Mutations in a minibinder against a Flavobacteriaceae acetyltransferase domain

The target was an N-acetyltransferase domain-containing protein from Flavobacteriaceae.

Target sequence: MKTKDIFIERLQELEAPEGFAWELINKSHAPVVVKWRNDPAILSFMEMDNKLKLEDQIAFLENYCLYDRVDIILFSKNKPVGVFNIKNLDSQPEYGAIIGEAEYRGKGLGTKVKLLIFKYWFCTLNKETIYSRNKKLNEKIIKSNISWGFEKFGEDEDLVLLKLEKDDFINVSLKKFN

Starting binder sequence: MDSEEDFLAFIESAESPEDLMAKLKKLIGTLFTRQVRLLYRALRRSKKADEDSIRFVEVLAKN

Predicted starting complex, target first:
Amino acid sequence: MKTKDIFIERLQELEAPEGFAWELINKSHAPVVVKWRNDPAILSFMEMDNKLKLEDQIAFLENYCLYDRVDIILFSKNKPVGVFNIKNLDSQPEYGAIIGEAEYRGKGLGTKVKLLIFKYWFCTLNKETIYSRNKKLNEKIIKSNISWGFEKFGEDEDLVLLKLEKDDFINVSLKKFN
Amino acid sequence: MDSEEDFLAFIESAESPEDLMAKLKKLIGTLFTRQVRLLYRALRRSKKADEDSIRFVEVLAKN
Repeated sequence: MKTKDIFIERLQELEAPEGFAWELINKSHAPVVVKWRNDPAILSFMEMDNKLKLEDQIAFLENYCLYDRVDIILFSKNKPVGVFNIKNLDSQPEYGAIIGEAEYRGKGLGTKVKLLIFKYWFCTLNKETIYSRNKKLNEKIIKSNISWGFEKFGEDEDLVLLKLEKDDFINVSLKKFN
Repeated sequence: MDSEEDFLAFIESAESPEDLMAKLKKLIGTLFTRQVRLLYRALRRSKKADEDSIRFVEVLAKN
């Protein structure tokens, strides 16, 4: 069984922060994802800095079953606030996060969500490694990932390649941020 | 496949737009983030790649 199927079937076991809820990505989320991805504050961190069109996001979601990834939307009541994903689930699983609504940034939500998703990934789904790709110039994000126990294992053009092993998650991240 | 040139050769091997799309659909779920980017670059360079094939990969590369 593919990791995507297992992730989705057990999604009710993924905790949300108090007052928040998860939804698996679907077409109804396309407009808000386009809004977030075209926000200049967010776009500057993306590997591909081209703006998204709504039709592009709809096409992506129509083909979603072909992709080895899972994307989930975090809601505060009826308001979508962010999208979180793990790409390359059965090969080199890579975590990504966008807190799309500015009022939810800078208040620890990103840290709390990352902790809950990593607990689900490493402990509930019993996975061994997770990866991150960060621009070299984004020193703050790289330092944050190092503080989680990520280790650099390579570079790709202007990107630093980081990985976090399950044992380091348990011994570093959980002790520091739980 | 590990390079943009590998992806270009893959694209150029297709016999028709329909053949290219079928090959892309089989391939796309096996690629890492970096490989999707390289495939997109190769599609943009190829004179053989049709707009639907370019778009198919583009929407993933942007996400």

All structures and outcomes here were computed by a prediction model, not measured in a laboratory.

The first mutant, N63S, had greatly reduced predicted binding. At the binder's C-terminus, N63 had lain against target F60, hydrogen-bonded to Q57 and made backbone hydrogen bonds to R69 and K87. Serine kept the F60 and R69 contacts but lost Q57 and K87, suggesting that it was too short to hold the chain end in the same polar network.

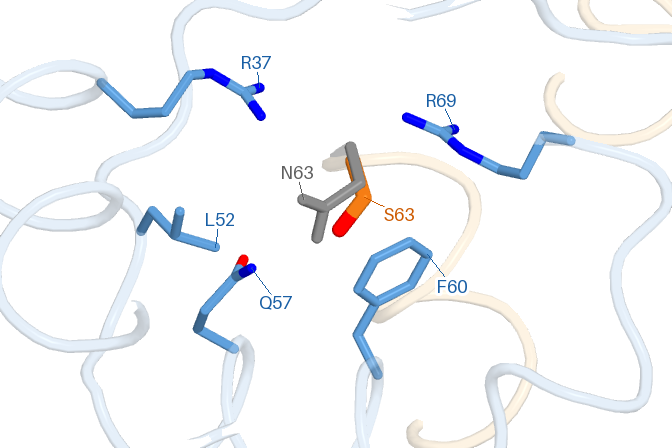
N63S near target Q57, F60 and R69, with the old side chain in gray, the new one in orange and target residues in blue. The close-ups each come from a single predicted structure, whose polar contacts are dashed; only those that persist from model to model count as bonds in the text.

F32L+R55F+L60D also reduced predicted binding sharply. Binder F32, in a loop, had rested on target S91 and Q92. In helix 4, R55 had formed salt bridges with target E55 and D56, and L60 had sat against target F60 and Y67. The mutant could not be placed reliably. Removing a positive charge beside two acids and adding a carboxylate beside two aromatic rings were both plausible causes.

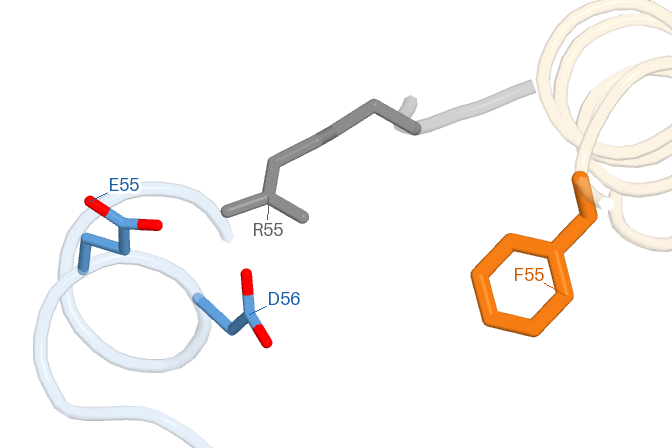
R55F, overlaid on the earlier design's pose, with target E55 and D56.

With R37K, in binder helix 3, predicted binding was essentially unchanged. The arginine had bridged to target E47 and D156 while lying near the like charge of R133. Lysine kept E47, stayed near R133 and gave up D156, so that second salt bridge seemed dispensable. The starting design remained the current lead.

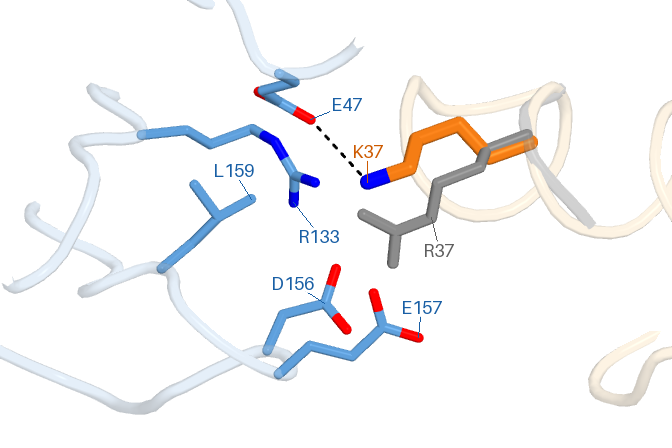
R37K among target E47, R133, D156 and E157.

V59K caused a large reduction in predicted binding. The valine in helix 4 had fitted against target D56 and F60. Lysine might have paired with the aspartate, but no dependable complex emerged. The position probably needed a nonpolar surface against the F60 ring more than it needed a charge.

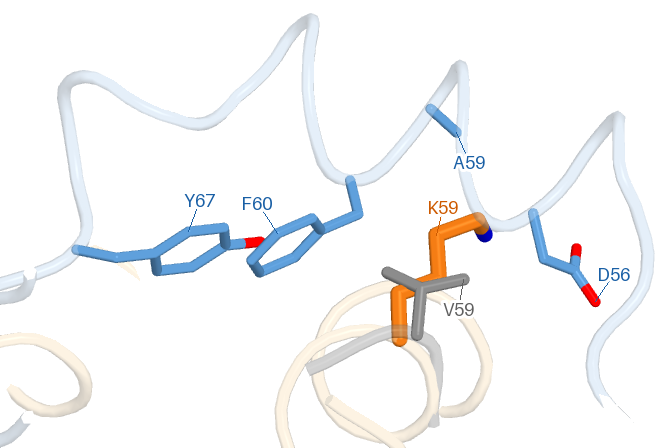
V59K beside target D56, A59 and F60.

Predicted binding was much reduced for R55K+F56W+L60R, all in helix 4. The original residues had supplied, respectively, salt bridges to target E55 and D56, contact with target N63 and L66, and contact with target F60 and Y67. The mutant's position on the target was uncertain. A bulkier ring or a charge in this largely hydrophobic patch could have been responsible, as could the shorter lysine.

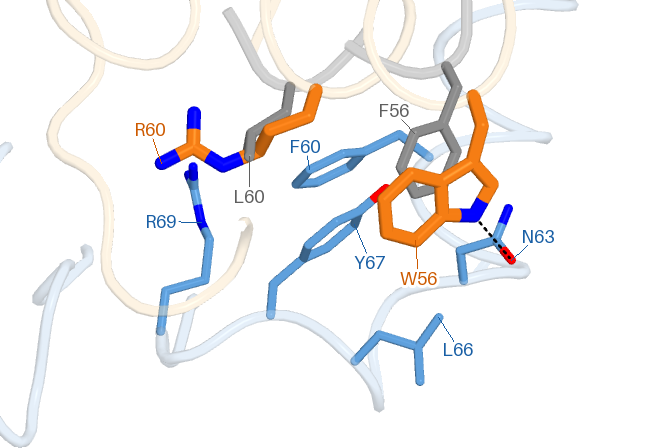
F56W and L60R with target F60, N63, L66 and Y67.

E58R+V59I+K62Q, also in helix 4, improved predicted binding. Binder E58 had made no stable contact, whereas arginine formed a salt bridge with target D56, replacing a negative charge near that acid with a complementary one. I59 kept valine's contacts with target D56 and F60 while adding a little nonpolar bulk. Q62 retained the backbone hydrogen bond to target R37 and the contacts with M48 and L52, though not N50. Elsewhere, binder R55 gained a hydrogen bond to the backbone of target E55, and binder L60 lost touch with target F60. The new salt bridge was an attractive explanation, but no mutation was tested alone. All three were carried forward in the current lead.

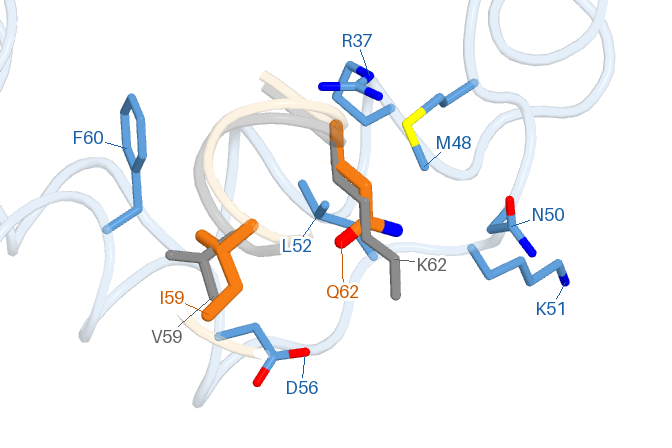
K62Q and V59I with target R37, M48, L52, D56 and F60.

On that background, R58K+I59M+N63S strongly reduced predicted binding. It altered the salt bridge to target D56, the branched side chain against target F60 and the terminal hydrogen-bond network, and it yielded no trustworthy pose. N63S had been damaging alone and may have sufficed here, so little could be concluded about the lysine or methionine.

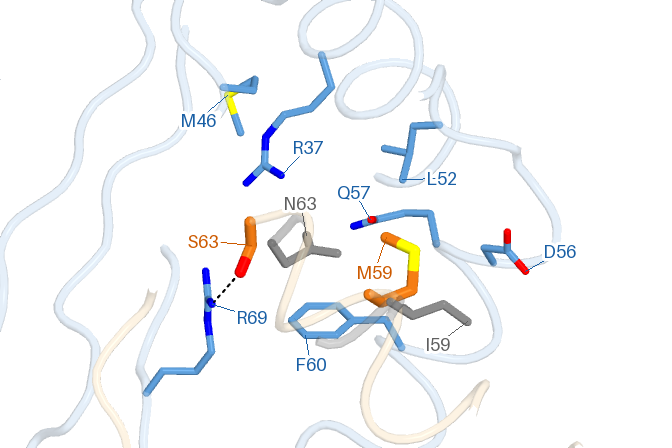
N63S and I59M near target D56, Q57, F60 and R69.

F32T+R41H+N63W left predicted binding far below that of the current lead. T32 only grazed target N88, S91 and Q92, and H41, in helix 3, lost arginine's salt bridge to target E157. W63 lay against target V33, F60, R69 and V83 but made none of asparagine's hydrogen bonds. Binder I28 also lost contact with target L66, and binder R34 no longer rested against D156. The result fitted a need for polar bonding at binder position 63, although it did not isolate that mutation.

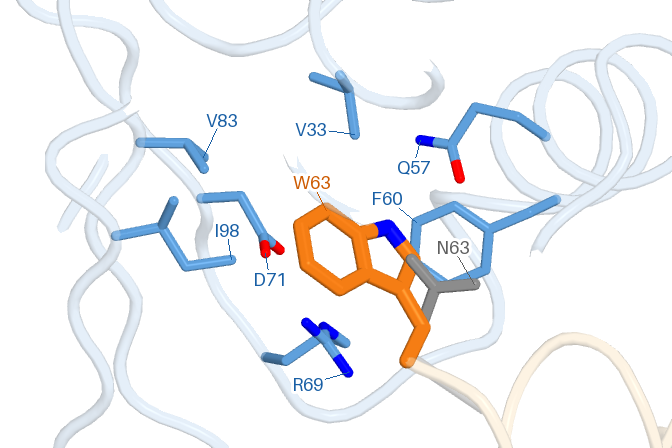
N63W among target V33, Q57, F60, R69 and V83.

F32H+T33H+R41Y left predicted binding about the same. H32 touched target Q92 but no longer S91. Binder T33, in helix 3, had hydrogen-bonded to target N88 and E94 and leaned on R133, while histidine made only a backbone hydrogen bond to N88. Y41 lost the salt bridge to target E157. Binder R37 also let go of D156 and Q62 of M48, while L60 regained target F60. So many losses at so little cost suggested that the loop and helix 3 contacts were adaptable. The mutations were not kept.

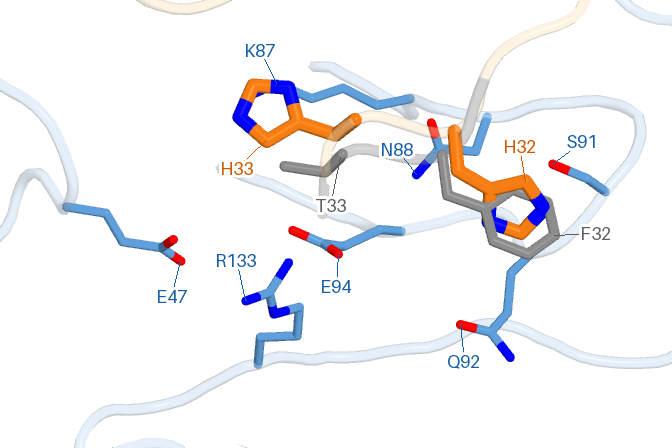
T33H and F32H with target N88, S91, Q92, E94 and R133.

I28L, in helix 2, reduced predicted binding substantially. Isoleucine had nestled against target L66 and Y67, but leucine made no consistent contact, and binder F56 lost L66 as well. The two side chains have the same size and differ in where they branch, so this patch appeared to depend on shape as well as hydrophobicity.

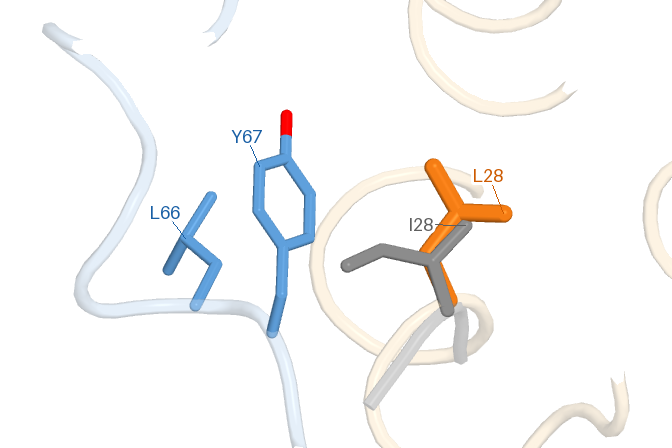
I28L beside target L66 and Y67.

R37K was tried again, now on the current lead, and predicted binding was effectively unchanged. Here the binder's arginine had reached three target acids, E47, D156 and E157. Lysine held only E47 and remained close to R133. As before, a single salt bridge seemed enough, and the arginine stayed.

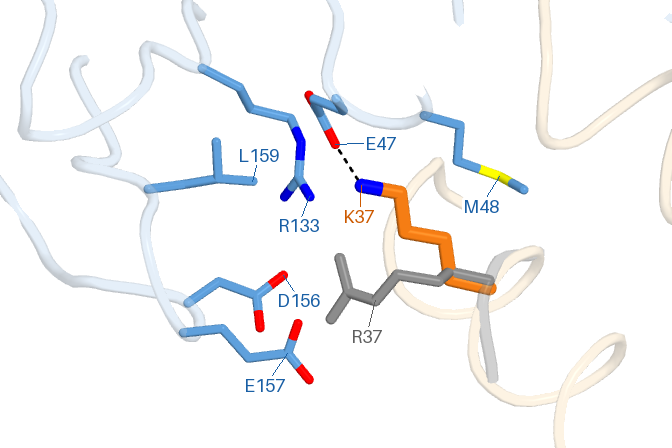
R37K with target E47, R133, D156 and E157.

Q62E made no appreciable difference to predicted binding. Glutamate preserved the backbone hydrogen bond to target R37 and the contacts with M48 and L52, and it added contact and a hydrogen bond with N50. Meanwhile binder I28 lost target L66. The contacts shared by lysine, glutamine and glutamate suggested that the backbone and aliphatic stem mattered more than the charge at the tip. Glutamine was retained.

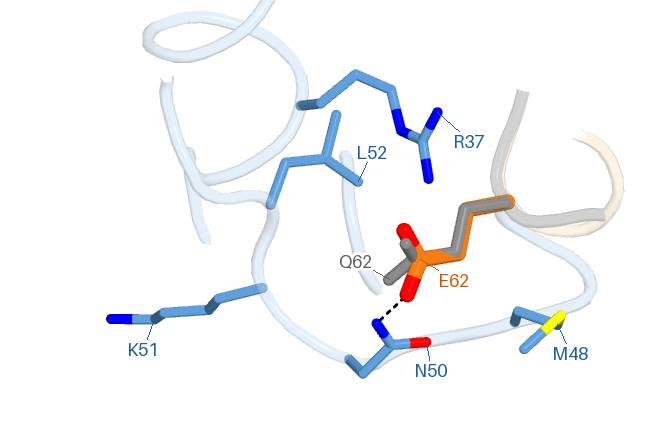
Q62E near target R37, M48, N50 and L52.

For R34K+R41Y+N63L, predicted binding was severely reduced. In helix 3, R34 had contacted and bridged to target D156, and R41 had bridged to E157. The mutant had no well-defined pose. R41Y had already been tolerated in another combination and R34K preserved the charge, so suspicion fell on the leucine, whose side chain could not replace asparagine's hydrogen bonding.

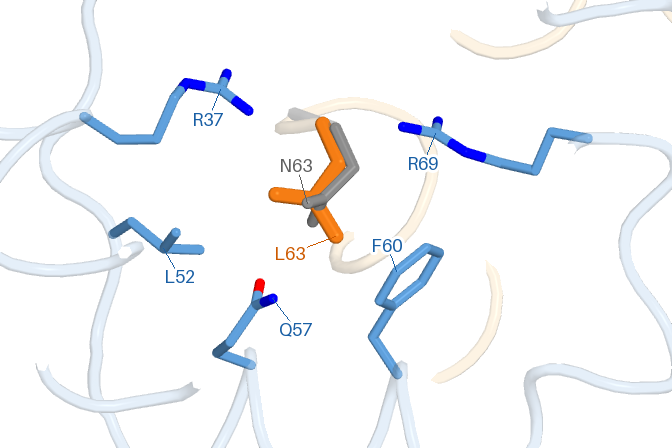
N63L with target Q57, F60 and R69.

R55A produced a steep reduction in predicted binding. In the current lead, this arginine hydrogen-bonded to the backbone of target E55 and formed a salt bridge with D56. Alanine made no lasting contact, and binder R37 also lost its bridge to target D156. Evidently the nearby binder R58 could not compensate.

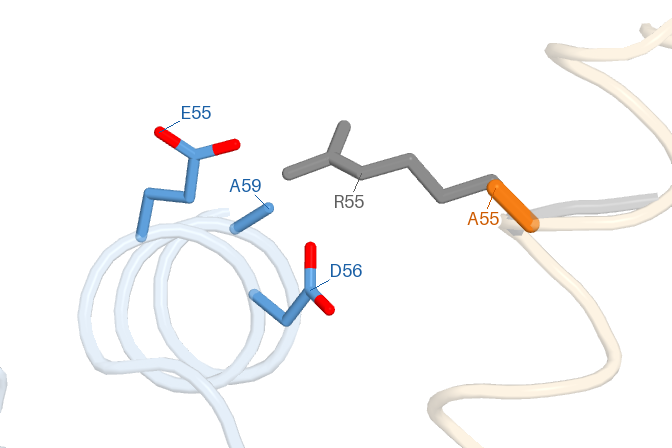
R55A beside target E55, D56 and A59.

R55L likewise reduced predicted binding by a wide margin. Leucine merely brushed target D56. Binder R37 gained packing against target E47 and I59 against target A59, but I28 lost L66, and T33 lost E94 and R133. Since a larger nonpolar side chain did not rescue the position, the charged, hydrogen-bonding end of arginine was probably what counted.

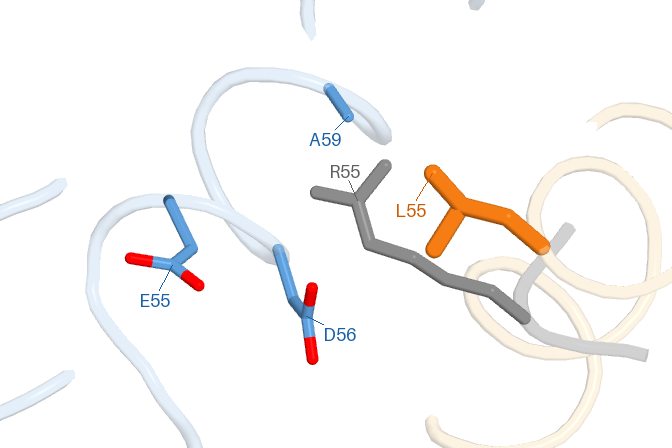
R55L with target E55, D56 and A59.

Predicted binding was heavily reduced with I28G+F32N+A61I. Glycine left only a faint contact with target Y67, and N32 exchanged target S91 and Q92 for a slight touch on N88. I61, in helix 4, lay on target M48 as alanine had. Binder F56 lost target N63 and L66, although L60 regained target F60. The pattern recalled I28L and pointed to disruption around target L66, without excluding the other two mutations.

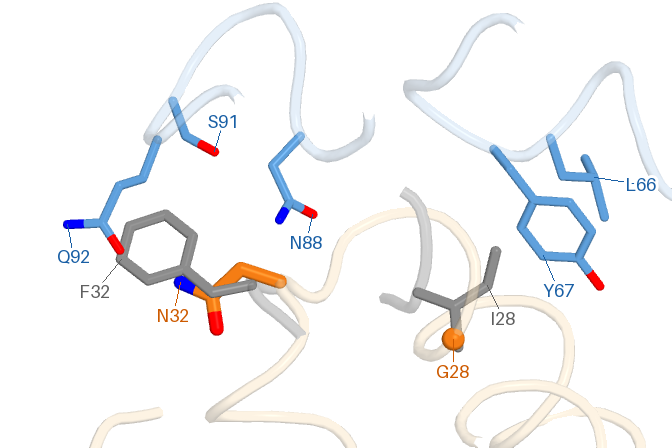
F32N and I28G with target L66, Y67, N88, S91 and Q92.

G29Y+A61P+Q62R also brought a large reduction in predicted binding. Binder G29, in helix 2, had just skimmed target L66 and D68, A61 had touched M48, and Q62 had engaged target R37, M48 and L52. No convincing pose was found. Tyrosine might have been too large for the space, proline might have distorted the end of helix 4, or the new arginine might have been repelled by target R37.

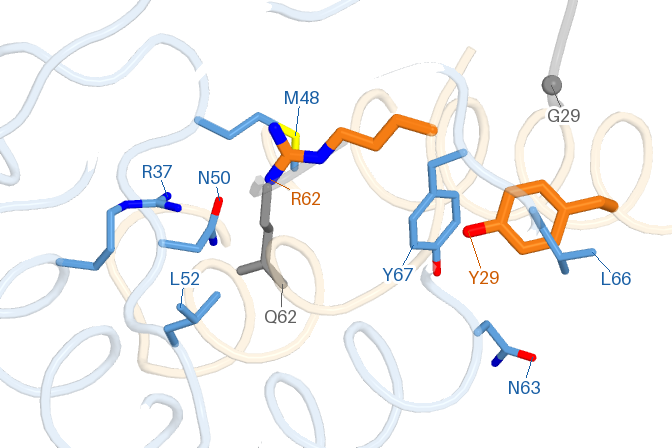
Q62R and G29Y, overlaid on the earlier design's pose, with target R37, M48, L52, L66 and Y67.

F32T on its own improved predicted binding and was kept. The phenylalanine had rested on target S91 and Q92, whereas threonine made only glancing contact with them and with N88. The contacts did not explain the gain, though a small polar residue may have suited this polar target loop better than a large ring. The result also suggested that the cost of F32T+R41H+N63W had come from its other mutations.

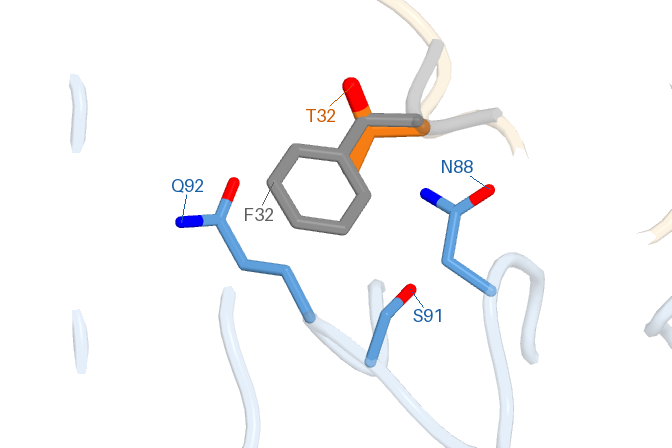
F32T near target N88, S91 and Q92.

The best design carried F32T+E58R+V59I+K62Q. Its predicted binding was greatly improved over the start, and its interface was modelled with confidence.

Final binder sequence: MDSEEDFLAFIESAESPEDLMAKLKKLIGTLTTRQVRLLYRALRRSKKADEDSIRFVRILAQN

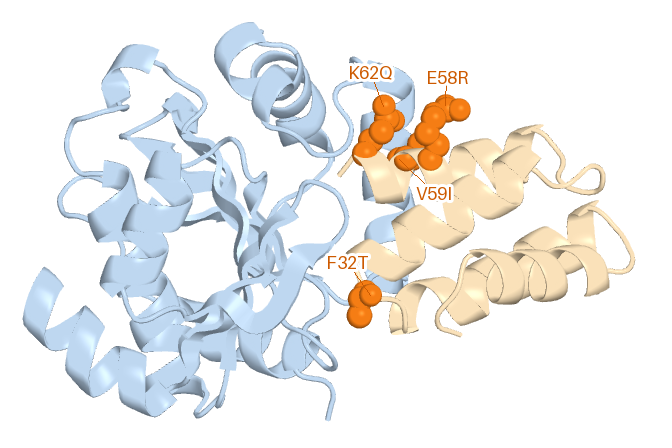
The whole final complex, with the target in pale blue, the binder in pale orange and side chains that differ from the start as orange spheres.

For this target, the predictions favored an interface carried by binder helix 4 and the C-terminus, with support from helix 2. They favored asparagine at binder position 63, hydrogen-bonding to target Q57, R69 and K87, and arginine at 55 facing target D56. A second arginine at 58 was part of an improved combination. Against target F60, L66 and Y67, they favored well-fitted hydrophobic side chains: isoleucine at binder position 28 and valine or isoleucine at 59, alongside F56 and L60, which were only ever changed in combinations.

The predictions were more permissive elsewhere. Binder position 37 accepted arginine or lysine opposite target E47, position 62 accepted glutamine or glutamate, and the side-chain contacts of T33 and R41 could be given up in one combination. At 32, threonine was preferred to phenylalanine. They argued against changing the terminal asparagine, putting a nonpolar residue at 55, introducing charge into the hydrophobic patch, or treating leucine as interchangeable with isoleucine at 28.